The target is a DUF2283 domain-containing protein from Eremococcus coleocola.

Target sequence: MVKAANFDTWDNREKIIKLYMRDGSIETGVFLGFDPIEDNDEGDGFILDVDGDTTVGRLITEDRVERVEFL

Starting nanobody, numbered sequentially along the chain: QVQLQESGGGLVQPGGSLRLSCAASGFTISDYSMRWYRQAPGEEREFVAFIIWNGSYINYADSVKGRFTISRDNGKNTLYLQMNSLKPEDTAVYFCVADEFGEVWSWGQGTQVTVSS

Co-folded model of the target and the binder:
Amino acid sequence: MVKAANFDTWDNREKIIKLYMRDGSIETGVFLGFDPIEDNDEGDGFILDVDGDTTVGRLITEDRVERVEFL
Amino acid sequence: QVQLQESGGGLVQPGGSLRLSCAASGFTISDYSMRWYRQAPGEEREFVAFIIWNGSYINYADSVKGRFTISRDNGKNTLYLQMNSLKPEDTAVYFCVADEFGEVWSWGQGTQVTVSS
Repeated sequence: MVKAANFDTWDNREKIIKLYMRDGSIETGVFLGFDPIEDNDEGDGFILDVDGDTTVGRLITEDRVERVEFL
Repeated sequence: QVQLQESGGGLVQPGGSLRLSCAASGFTISDYSMRWYRQAPGEEREFVAFIIWNGSYINYADSVKGRFTISRDNGKNTLYLQMNSLKPEDTAVYFCVADEFGEVWSWGQGTQVTVSS
């Protein structure tokens, strides 16, 4: 299982990230950062903007992700 | 040098409102994700709210959703927490922190919020 916190670095901000999901789908977007949502128990996750304009961030929890690639 | 200074706490009746401020110096908050934590007597520190560096993603603890609003004013280099419909359970010292590489690392002295009749 990937850990989103390991990818939250200055070098990765605003790069295009590709998430290979456990269900076989692919999520691609602008990488914005990491959200450690411990209190709400949704799990840690990748925050990305699929529209590419950085106006709306979306959380994808790390437990749904099989592999990560930065483009 | 990096500094975070919280203010705006106080004593308030149940159902009241307070607005906390966190003034940053030594760095520009627009480059960082920011968080509020709180700590009640005899308890561990508890997550309250998170805002990502560009403001496009915000998350709250379930216990405060719908009542608290995190925001920032980059022109004033200041983070805010608007606290409405306050309950005795919200009594705590509130801390702001800057997120660096996904790590919470710096705590101010905090500001006390007391909700009691």

Every structure and every effect on binding described here comes from computation, not experiment.

Q: The starting binder has no reliable pose, so its contacts are undefined. What does I52Y+W53L+N59M in CDR2 do in round 1?

A: The predicted effect is negative, and the start remains the current lead. The variant also lacks a reliable pose, so contacts cannot explain the result.

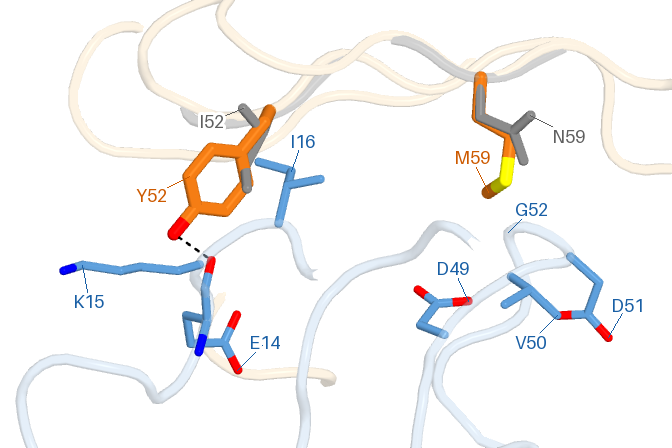
I52Y and N59M near target E14, I16 and D49, with the old binder laid onto the new pose (old side chains gray, new orange, target blue). These views use one predicted model apiece and draw its polar contacts as dashes; only those that persist from model to model count as bonds in the text.

Q: Round 2 makes S33D+I52L, in CDR1 and CDR2, again with no known contacts. How does it compare?

A: It is a better predicted binder and becomes the current lead. A pose emerges in which binder D33 forms a salt bridge with target R13, despite lying near the like-charged target D8, and binder L52 rests against target L32 and I47. Charge pairing and hydrophobic contact may both help, but their shares cannot be separated.

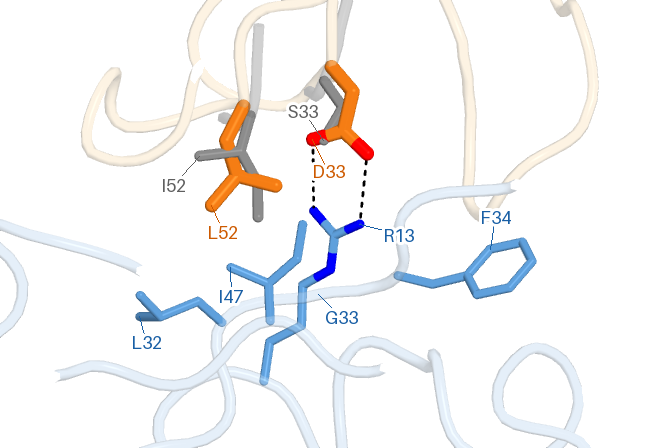
S33D and I52L with target R13, L32 and I47.

Q: Binder Y57, in CDR2, hydrogen-bonds to target D35 and lies against it and target I47, G57, R58 and L59. What comes of Y57Q in round 3?

A: The calculation strongly disfavors it. No dependable pose remains. Glutamine can hydrogen-bond, but probably cannot replace the ring's broad contact surface.

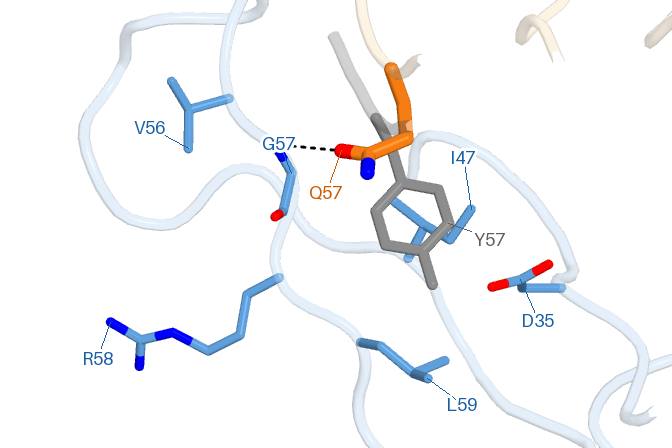
Y57Q with target D35, I47 and L59.

Q: Round 4 tries W53G+S56G+N59G in CDR2. Binder W53 contacts target R13, E14 and the L32 backbone; binder S56 contacts target T55, V56 and the G57 backbone; binder N59 contacts target N40 and the D39 backbone. What happens?

A: The variant is far inferior by the score. Its placement becomes uncertain. Glycines remove side chains and loosen the loop, either of which could be responsible.

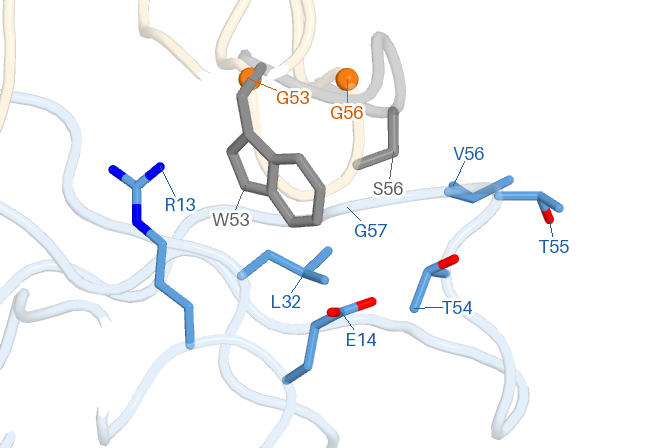
W53G and S56G laid onto the earlier pose, with target R13, E14, T55 and V56.

Q: Round 5 returns to the tyrosine between target D35, I47 and L59. How does Y57N fare?

A: It is a much poorer predicted binder. The pose is again unresolved, suggesting that a small amide cannot cover this partly hydrophobic patch.

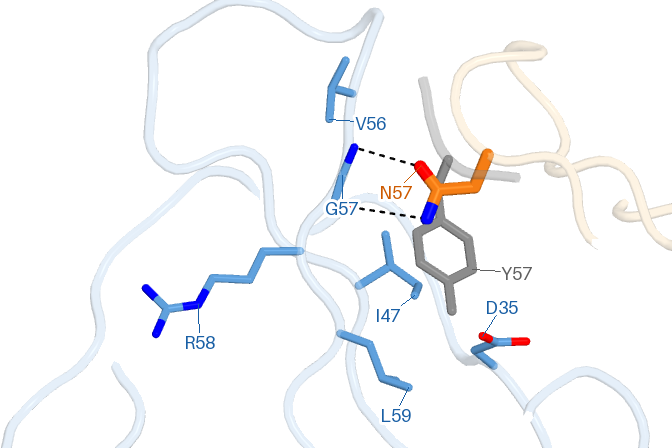
Y57N with target D35, I47 and L59.

Q: Binder F50, in CDR2, leans on target D35, while binder G102, in CDR3, grazes target F34. What does round 6, F50H+G102M, bring?

A: The predicted effect is negative. The model no longer settles on a pose. A smaller, more polar ring at 50 or added bulk at 102 could be the cause.

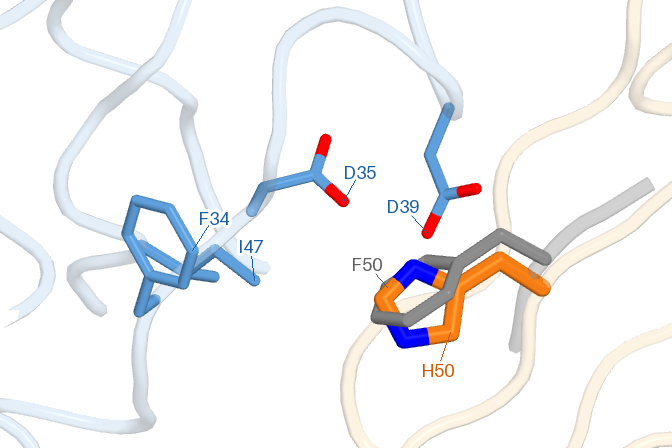
F50H with target F34, D35 and I47.

Q: Round 7 combines Y57D+G102A, changing the binder residues beside target D35 and F34, respectively. What is the result?

A: The pair is heavily disfavored by the calculation. No clear pose survives. Aspartate removes the ring and could repel target D35, though the alanine may also contribute.

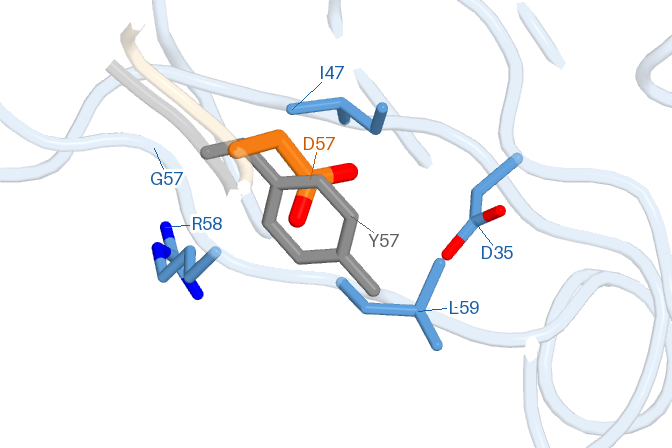
Y57D laid onto the earlier pose, with target D35, I47 and L59.

Q: Binder D31, in CDR1, touches target W10; binder W53 lies on target R13 and E14; binder Y57 bonds to target D35. How does D31T+W53Q+Y57W perform in round 8?

A: It is inferior by the score. With no trustworthy pose and simultaneous edits, the cause is unclear, but keeping an aromatic at 57 is not enough in this combination.

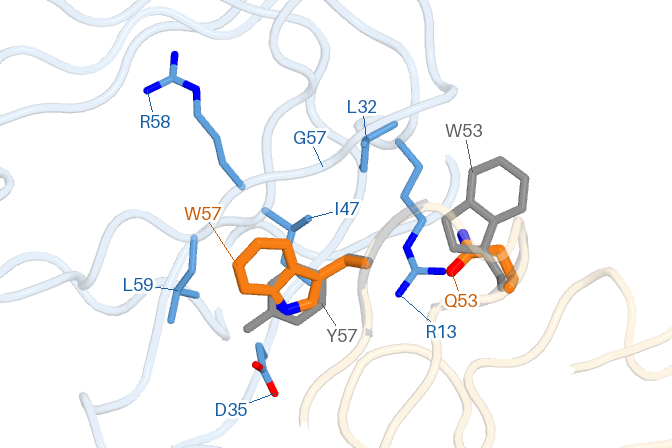
W53Q and Y57W laid onto the earlier pose, with target R13, L32, D35 and I47.

Q: Round 9 adds a hydroxyl to the binder ring that rests on target D35. What does F50Y do?

A: The predicted effect is strongly positive, and this becomes the current lead. Binder Y50 hydrogen-bonds to the backbone of target F34 and sits against target P36 and I37. Binder R35 gives up its salt bridge with target D39 and joins framework F47 on target I37, while binder N59 gains a hydrogen bond to target D35. The hydroxyl probably anchors the ring and helps its neighbors settle.

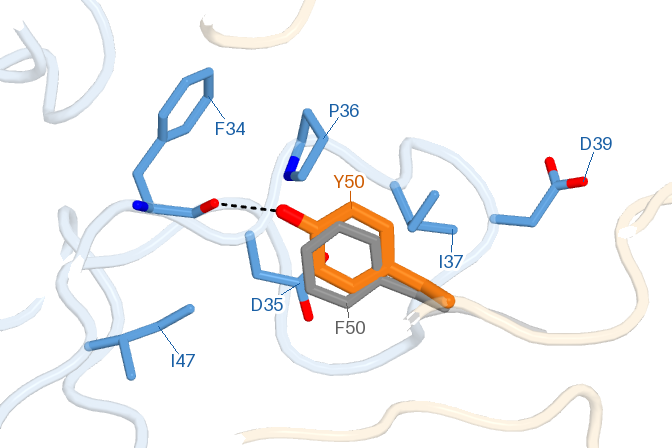
F50Y with target F34, D35, P36 and I37.

Q: Binder W53 covers target R13 and E14 and hydrogen-bonds to the target L32 backbone. Binder D99, in CDR3, just brushes target P36. Where does W53Y+D99V land in round 10?

A: It is far inferior by the score. Binder Y53 keeps the packing but hydrogen-bonds to target E14 instead, and V99 has no consistent contact. Binder R35 and F47 leave target I37, and R35 pairs with target D39 again. This rearrangement may undo the previous gain, though either edit could drive it.

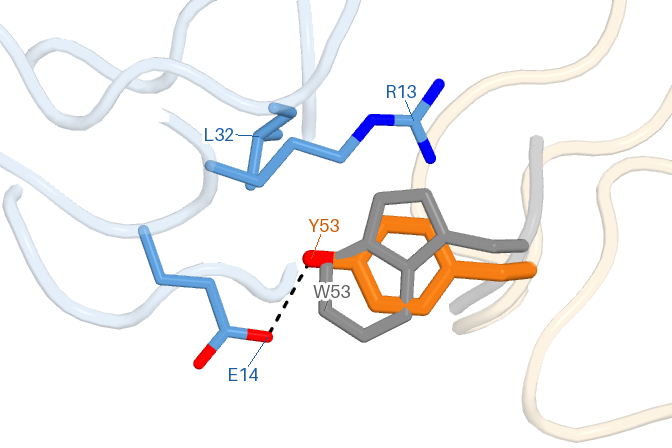
W53Y with target R13, E14 and L32.

Q: Binder F101, in CDR3, nestles among target D8, T9, W10 and R13, and binder Y57 still spans target D35, I47 and L59. What follows from Y57V+F101K in round 11?

A: The result is a much poorer predicted binder. The pose becomes unreliable. Both edits remove well-packed rings, and lysine may also repel target R13.

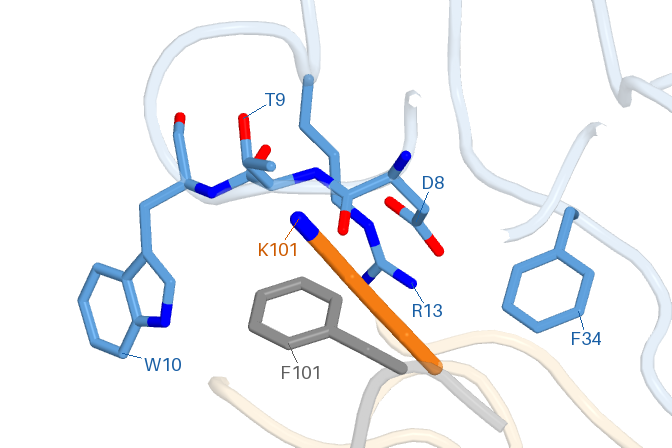
F101K laid onto the earlier pose, with target D8, T9, W10 and R13.

Q: Binder E100, in CDR3, makes only glancing contact with target W10. How does round 12, E100I, turn out?

A: The calculation favors it, making it the current lead. Binder I100 now packs against target W10. A hydrophobic side chain likely suits the indole ring better than a carboxylate does.

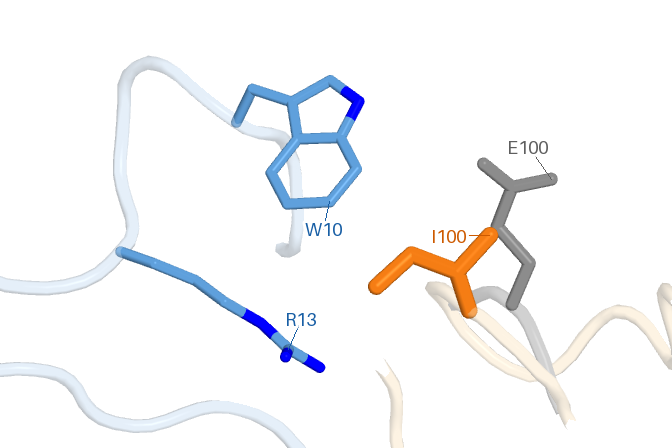
E100I with target W10 and R13.

Q: Round 13 makes I29F+N59H+W105F. Binder N59 hydrogen-bonds to target D35, while binder I29 in CDR1 and W105 in CDR3 have no lasting target contact. What is the effect?

A: The variant is superior by the score, and all three edits join the current lead. Binder H59 hydrogen-bonds to target D35 and D39 and contacts target I37 and E42. Binder Y32 also comes to rest on target W10. Histidine plausibly suits this acidic stretch, but the new phenylalanines, though making no steady target contact, could help by shaping the loops.

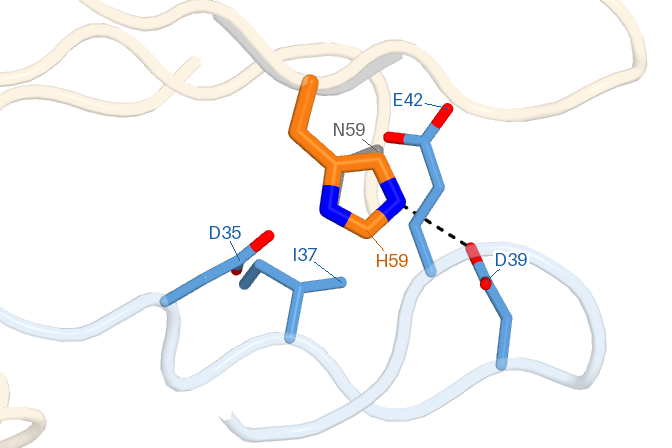
N59H with target D35, I37, D39 and E42.

Q: Binder Y32, in CDR1, lies against target W10. What does Y32N do in round 14?

A: The predicted effect is strongly negative. Binder N32 makes no stable contact, and binder I100 also loses target W10. The tyrosine seems to support a cluster around that tryptophan.

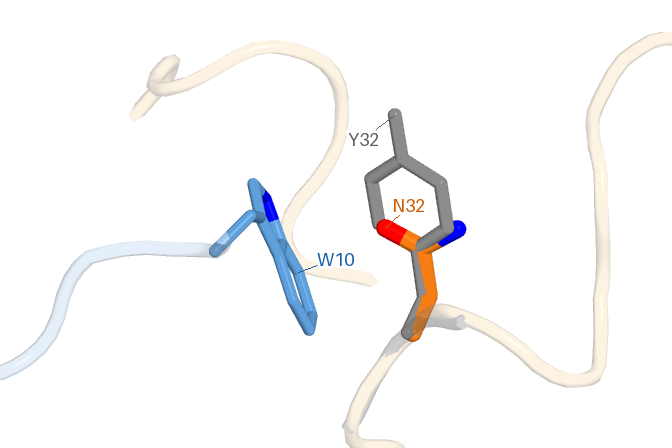
Y32N with target W10.

Q: Round 15 puts leucine in place of the binder tyrosine that bonds to target D35 and touches target I47 and L59. How does Y57L compare?

A: It is strongly disfavored by the calculation. Binder L57 keeps only target I47. Binder Y50 also loses its bond to the target F34 backbone, and binder R35 leaves target I37. Since amides and leucine all fall short, the site probably needs tyrosine's ring and hydroxyl together.

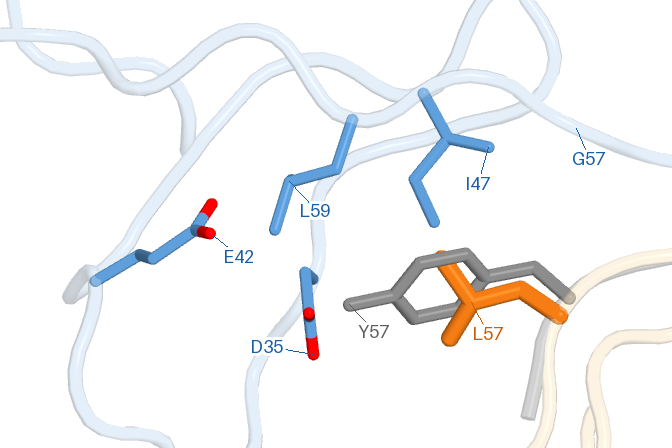
Y57L with target D35, I47 and L59.

Q: Binder G102 skims target F34 and P36. What comes of G102F in round 16?

A: It is a far poorer predicted binder. Binder F102 does pack against both residues, but binder Y32 loses target W10, binder R35 loses target I37, and binder H59 stops packing against target D35. The ring may wedge the partners apart, or the loop may need glycine's flexibility.

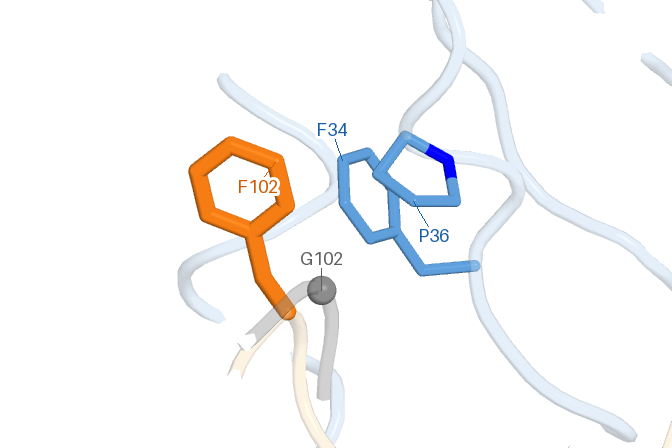
G102F with target F34 and P36.

Q: Binder R35, in CDR1, rests on target I37. What happens with R35M in round 17?

A: The edit is inferior by the score. Binder M35 hardly reaches target I37, and binder W53 loses its packing on target R13. Arginine's length, and perhaps its charge near an acidic loop, may explain the difference.

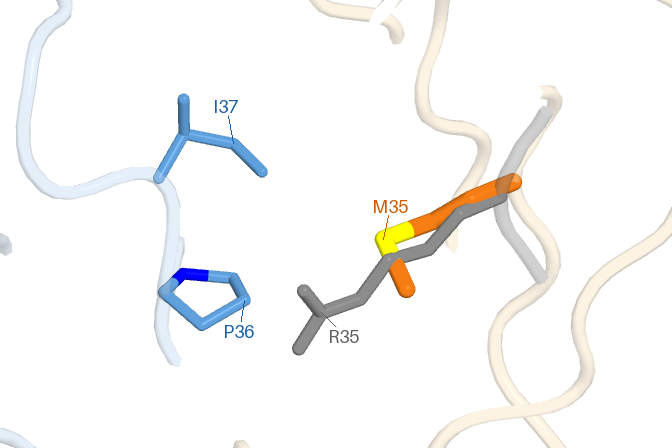
R35M with target P36 and I37.

Q: Binder D31 touches target W10, and binder S56 sits by target T55 and V56, pairing backbones with target G57. How does D31Y+S56L fare in round 18?

A: The predicted effect is negative. Binder Y31 still touches target W10. Binder L56 keeps the backbone pairing and adds target L32 and T54, but binder N54 loses its hydrogen bond to the target T54 backbone. Extra bulk may shift CDR2, though the edits cannot be judged separately.

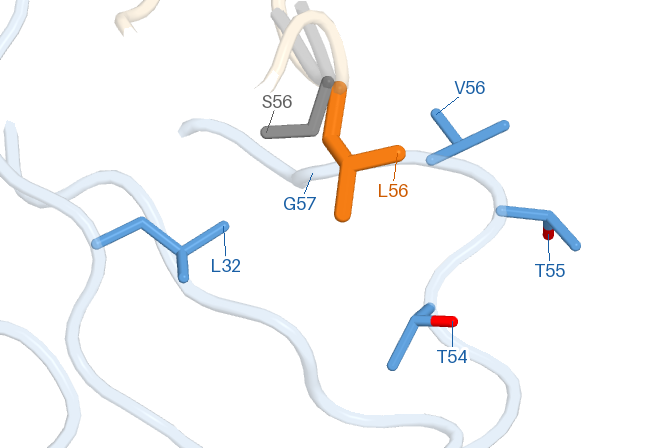
S56L with target L32, T54, T55, V56 and G57.

The best design is the lead from round 13, carrying I29F+S33D+F50Y+I52L+N59H+E100I+W105F. It has a confidently modelled interface and is a far better predicted binder than the start.

Final sequence: QVQLQESGGGLVQPGGSLRLSCAASGFTFSDYDMRWYRQAPGEEREFVAYILWNGSYIHYADSVKGRFTISRDNGKNTLYLQMNSLKPEDTAVYFCVADIFGEVFSWGQGTQVTVSS

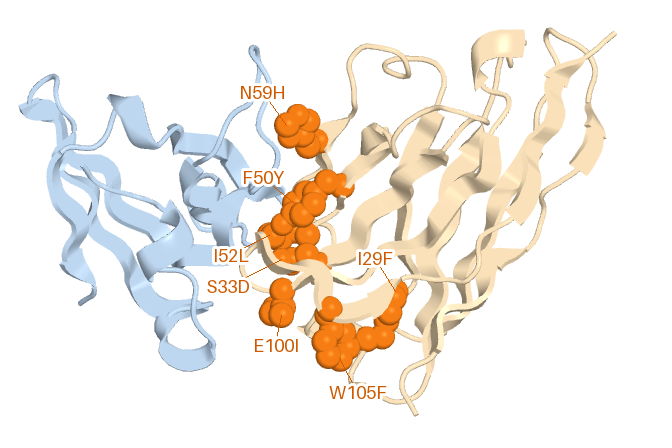
The final complex, target pale blue and binder pale orange, with side chains that differ from the start as orange spheres.

Against this target, the predictions favor a CDR2 that combines rings with hydrogen bonds: binder Y50 reaching the target F34 backbone, and binder Y57 bonding to target D35 while covering target I47 and L59. With less direct evidence, they favor binder L52 on target L32 and I47, binder W53 by target R13 and E14, a small residue at 56 beside the target's strand, and binder H59 between target D35 and D39.

Around target W10, they favor aromatic and hydrophobic side chains at binder Y32, I100 and F101. The favored design also pairs binder D33 with target R13 and framework K65 with target E42, and sets binder R35 and F47 against target I37.

The predictions argue against replacing binder Y57, shrinking Y32, exchanging R35 for methionine or adding bulk at G102. They also disfavor edits that gain a local contact while displacing established ones elsewhere.